Side-chain changes in an antibody Fv modelled against a Curtobacterium protein

The target was a Curtobacterium protein containing a regulator of ribonuclease activity B domain. The sequence used, possibly a single domain of that protein, was: MPKTTLAKHLALDADQLAQRRALGDRLDRPRFVDHVAAFRSLAAAEAAADDLRALGYTATVKKGLFRTSLEAARPERLDGTEPERFVTEVFGVVDRHGGAYDGWGAAVIPPGSD

The starting binder was an antibody Fv: VH: EVQLVESGGGLVKPGGSLRLSCAASGFSIFNNYMHWVRQTPEKRLEWVATIKRFGGEKYFPDSVKGRFTISRDNAKNSLYLQMNSLRAEDTAVYYCARAHVFSIGSDGSIIDVWGQGTTVTVSS VL: DIVMTQTPLSLSVTPGQPASISCKSSQRLQDDNGEDQLNWYLQKPGQSPQLLIYYASYRFSGVPDRFSGSGSGTDFTLKISRVEAEDVGVYYCMQGLELPLTFGGGTKVEIK

The site comprised a helical stretch from L12 to L23, strand residues D34 to V36 and D102 to G105, and a loop from A106 to P111. Target residues carry no prefix, whereas H: and L: mark the binder's heavy and light chains, each numbered sequentially. All structures and shifts in binding were computed, and none was observed experimentally. Each variant was made from and compared with the parent sequence, the best design up to that point.

1. H:I104W enlarged a CDR-H3 residue that rested against D34 and V36. Relative to the parent sequence, predicted binding was equivalent. The tryptophan kept that packing and added a hydrogen bond to the D34 backbone, suggesting room for extra bulk but little reward for it. The change was not kept.

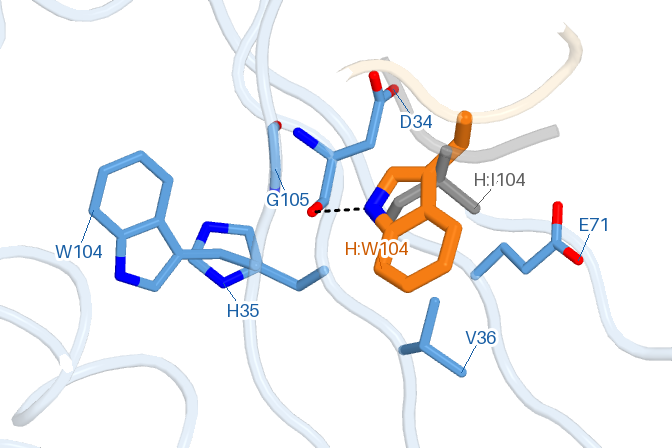
H:I104W near D34, V36 and W104, with the old side chain gray, the new one orange and target residues blue. Here and below, any dashes link polar atoms that lie close in one sampled model; the text goes by what most predictions agree on, which may be fewer bonds.

2. L:Y58W replaced a CDR-L2 tyrosine lying against P110 and P111. According to the structural model, it decreased binding, and it was discarded. The tryptophan retained the prolines and reached G112, but H:F54 lost its packing on W104. The larger ring may have shifted the binder at the expense of the strand surface.

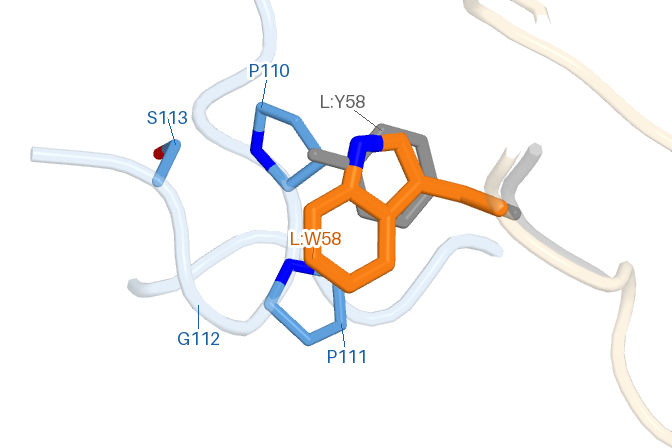
L:Y58W beside P110, P111, G112 and S113.

3. L:Y55V shortened a CDR-L2 residue that packed against V108 and P110. It made for a worse predicted binder and was dropped. Valine had no stable target contact, and the backbone hydrogen bond between L:S61 and A22 disappeared. The tyrosine's reach was probably needed to cover this nonpolar part of the loop.

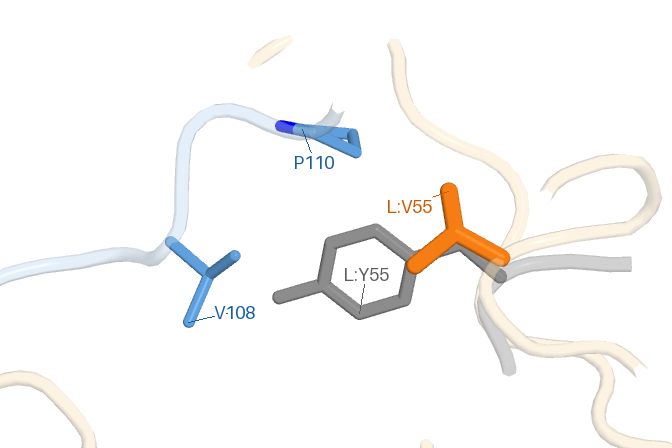
L:Y55V with V108 and P110.

4. H:N32Y put an aromatic ring in place of a CDR-H1 asparagine that hydrogen-bonded to Q19. Computed binding was far weaker than for the parent sequence, which was retained. The tyrosine packed on D15 instead, and H:H100 lost its packing on R20, although H:R98 gained a hydrogen bond to Q19. A compact amide apparently suited this polar helix face much better than a bulky ring.

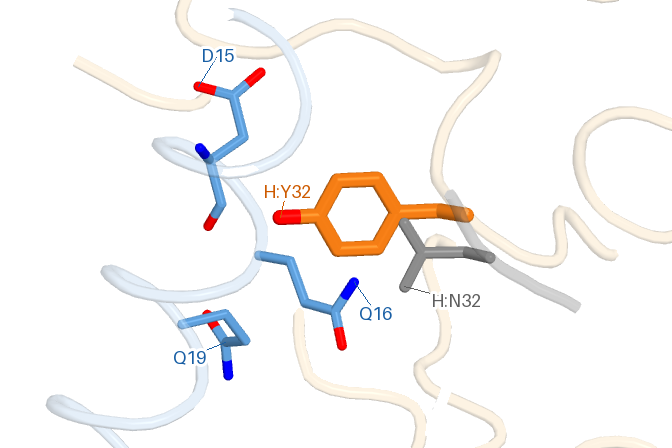
H:N32Y near D15, Q16 and Q19.

5. L:E35P altered a CDR-L1 glutamate that leaned on P110. In the model, it left binding unaffected, and it was not adopted. The proline made no lasting target contact, which suggested that the glutamate's packing had contributed little.

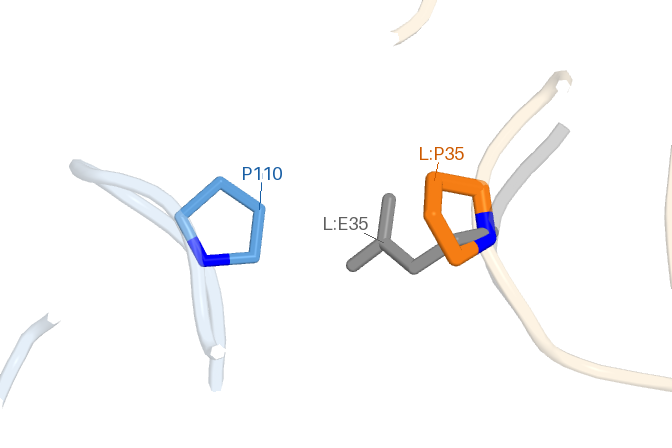
L:E35P beside P110.

6. H:I104N introduced a polar amide where isoleucine had packed on D34 and V36. The result was a binder of essentially unchanged predicted strength, so isoleucine stayed. Asparagine gave up V36 but still packed on D34 and hydrogen-bonded to it through its own backbone. A hydrophobic side chain thus seemed dispensable while D34 remained engaged.

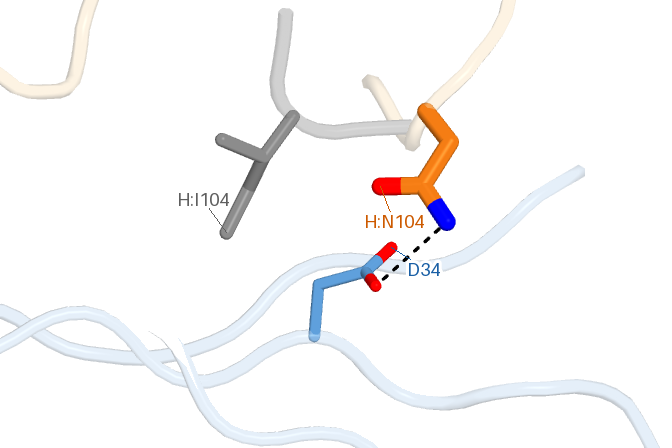
H:I104N near D34, with the old binder superimposed on the new pose.

7. H:V101E placed a negative charge at a CDR-H3 position that sat against Q16. Compared with the parent sequence, modelled binding was weaker, and the change was rejected. Glutamate found no steady partner. H:H100 gained a hydrogen bond to Q19 but stopped packing on R20, and L:S61 lost its backbone bond to A22. The likely cost was replacing nonpolar packing with an unpaired carboxylate.

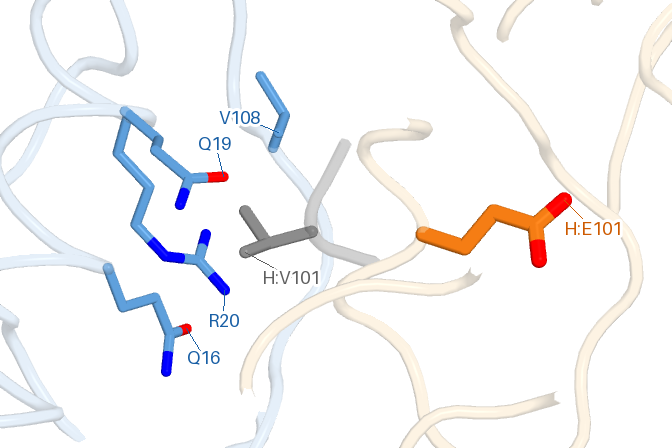
H:V101E among Q16, Q19, R20 and V108.

8. L:N33R lengthened a CDR-L1 residue that only grazed A107. The structural model indicated increased binding, and this variant became the parent sequence. Arginine packed against A107. Since alanine offers no charged partner, the benefit plausibly came from the reach of the longer side chain.

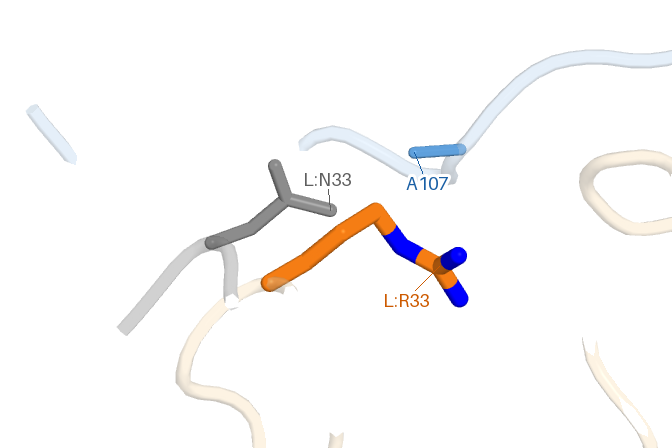
L:N33R beside A107.

9. H:F102L exchanged a CDR-H3 phenylalanine that, in the new parent sequence, only brushed G105 and A106. It made for a better predicted binder and was carried forward with L:N33R. Leucine restored a backbone-to-backbone hydrogen bond with A106 seen in the starting design. The backbone of H:V101 also gained bonds to Q19 and R20, and that of H:I104 to D34, while H:N31 let go of L12. The smaller side chain probably allowed CDR-H3 to settle closer to the target.

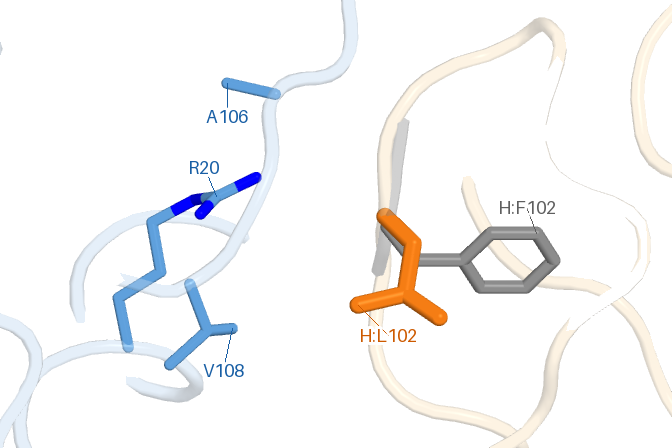
H:F102L with R20, A106 and V108.

10. H:I104A truncated a residue that now packed on D34, H35, V36 and W104 and bonded to D34 through its backbone. Predicted binding was weaker than for the parent sequence, so isoleucine was kept. Alanine scarcely reached D34, and backbone bonds from H:V101 to R20 and H:S103 to A106 were lost, although H:N31 and H:F54 regained contacts. Given the earlier tolerance of tryptophan and asparagine, albeit in a different parent sequence, the position appeared to need enough side chain to pack on D34.

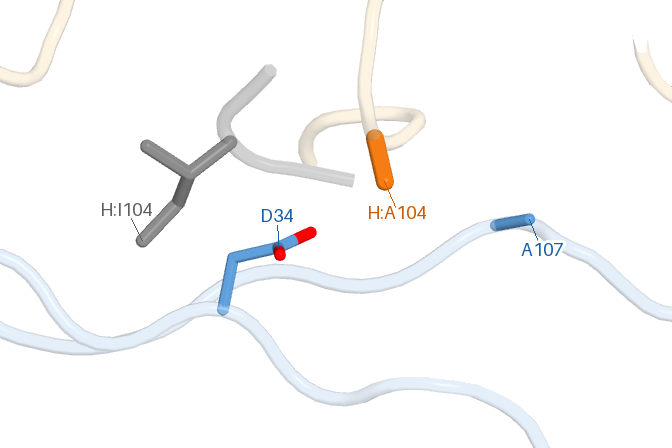
H:I104A near D34 and A107, with the old binder superimposed on the new pose.

11. H:E57D shortened a CDR-H2 residue that had no persistent target contact. According to the model, it left binding unaffected, and it was not retained. Aspartate likewise made no steady contact, consistent with a conservative change outside the interface. H:F30 lost its packing on L12 without evident cost.

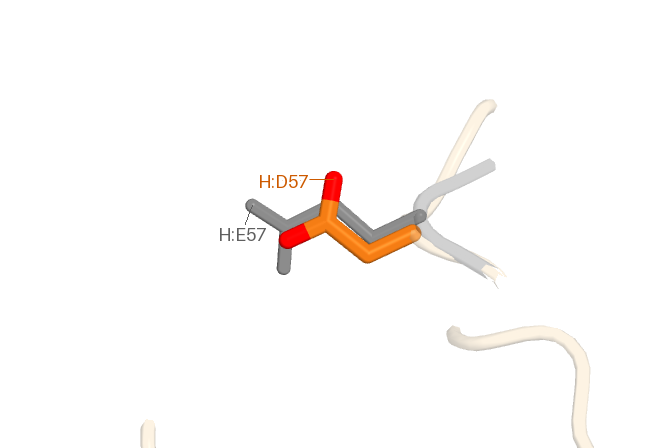
H:E57D, with no target residue near enough to be drawn.

12. H:V101P replaced the valine that packed on Q16 and hydrogen-bonded through its backbone to Q19 and R20. It yielded a worse binder in the prediction and was set aside. Proline packed on Q16 and Q19, but those backbone bonds vanished, as did the one between H:L102 and A106. New contacts from H:F30 and H:N31 did not compensate. Proline lacks an amide hydrogen and restricts the backbone, either of which could have disturbed the loop.

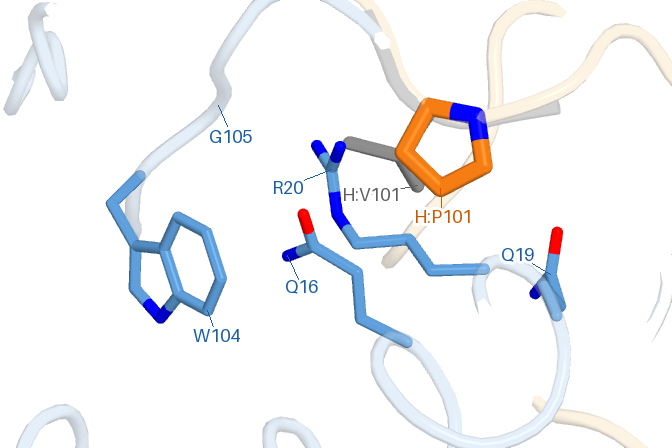
H:V101P among Q16, Q19, R20, W104 and G105.

13. H:R53Q removed the charge from a CDR-H2 residue that hydrogen-bonded to the W104 backbone. Computed binding was about equal to that of the parent sequence, which stayed in place. Glutamine held no steady contact, and backbone bonds from H:V101 to R20 and H:I104 to D34 lapsed, while H:I104 gained packing on G105. The contacts did not explain why these losses were tolerated.

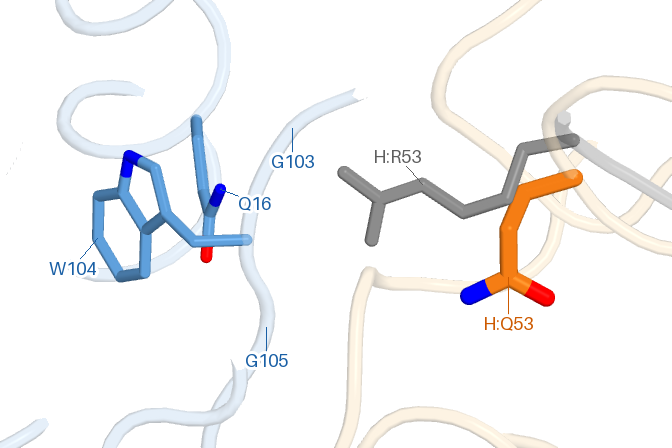
H:R53Q near Q16, G103, W104 and G105.

14. L:S61M enlarged a CDR-L2 serine that packed on A22 and shared a backbone-to-backbone hydrogen bond with it. The model showed no clear effect on binding, and serine was retained. Methionine made the same contacts, its extra length apparently finding nothing further to engage.

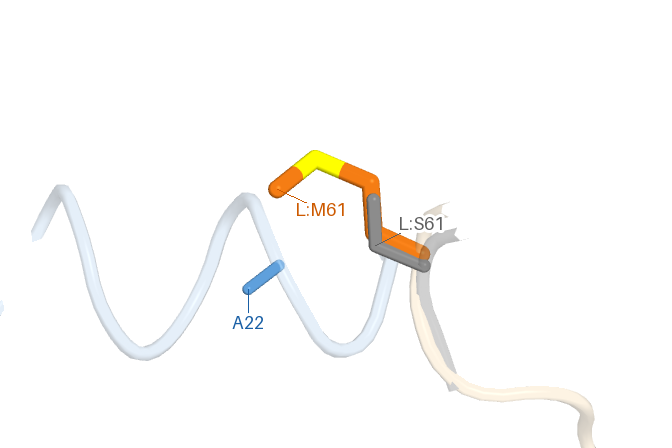
L:S61M beside A22.

15. L:S61N substituted an amide side chain at the same serine, which lay against A22 and bonded to its backbone. It made for an unchanged binder by prediction and was not kept. The packing and hydrogen bond again persisted, implying that this position acted mainly through its backbone.

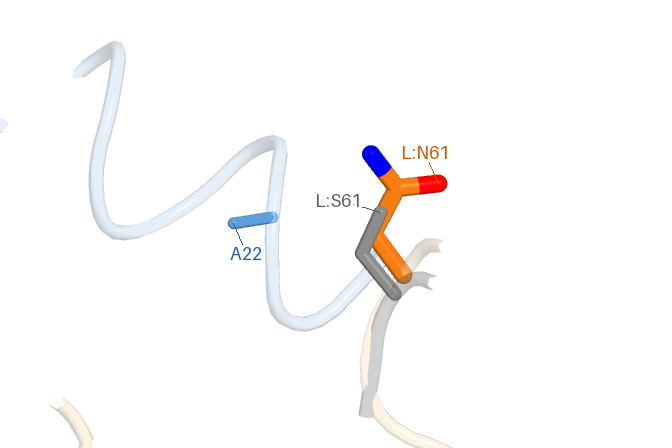
L:S61N beside A22.

16. H:L102Y replaced the leucine whose backbone paired with that of A106. According to the structural model, it decreased binding, so leucine remained. Tyrosine merely skimmed G105 and A106, and H:V101 lost its contacts with Q16, Q19 and R20, while H:N31 engaged L12 and D15. The resemblance to phenylalanine at this position suggested that an aromatic ring hindered the seating of CDR-H3.

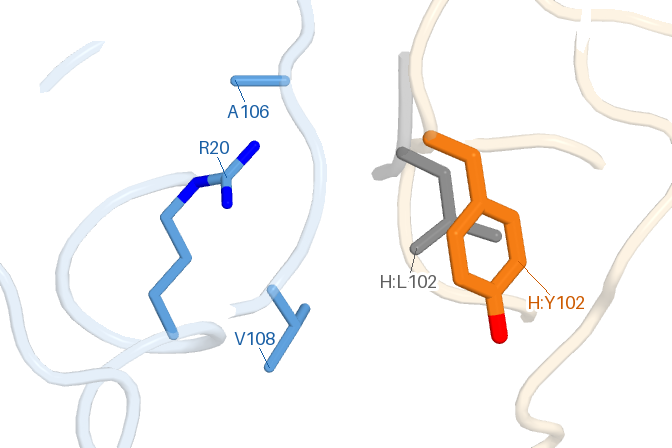
H:L102Y with R20, A106 and V108.

The best design carried L:N33R and H:F102L, and was predicted, with a confidently modelled interface, to bind far better than the starting Fv. Its sequence was: VH: EVQLVESGGGLVKPGGSLRLSCAASGFSIFNNYMHWVRQTPEKRLEWVATIKRFGGEKYFPDSVKGRFTISRDNAKNSLYLQMNSLRAEDTAVYYCARAHVLSIGSDGSIIDVWGQGTTVTVSS VL: DIVMTQTPLSLSVTPGQPASISCKSSQRLQDDRGEDQLNWYLQKPGQSPQLLIYYASYRFSGVPDRFSGSGSGTDFTLKISRVEAEDVGVYYCMQGLELPLTFGGGTKVEIK

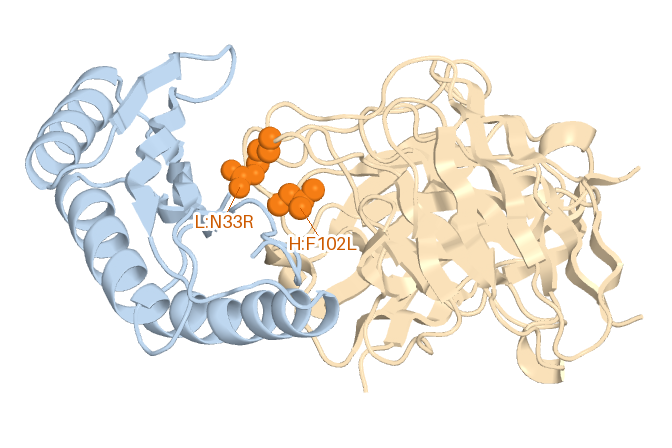
The final complex, with the target pale blue, the binder pale orange and the side chains changed by L:N33R and H:F102L as orange spheres.

Overall, the predictions favored a closely seated CDR-H3 whose backbone hydrogen-bonded to Q19, R20, D34 and A106. This arrangement was supported by the small nonpolar H:V101, the aliphatic H:L102, and a side chain at H:104 large enough to pack on D34. Around it, they favored the compact amide of H:N32 against Q19, the tyrosines L:Y55 and L:Y58 against the loop around P110, and the long L:R33 reaching A107. The changes tried at H:R53, H:E57, L:E35 and L:S61 made little predicted difference. The models argued most strongly against a bulky ring at H:32, and also against glutamate or proline at H:101, aromatic residues at H:102, truncation at H:104 or L:55, and tryptophan at L:58.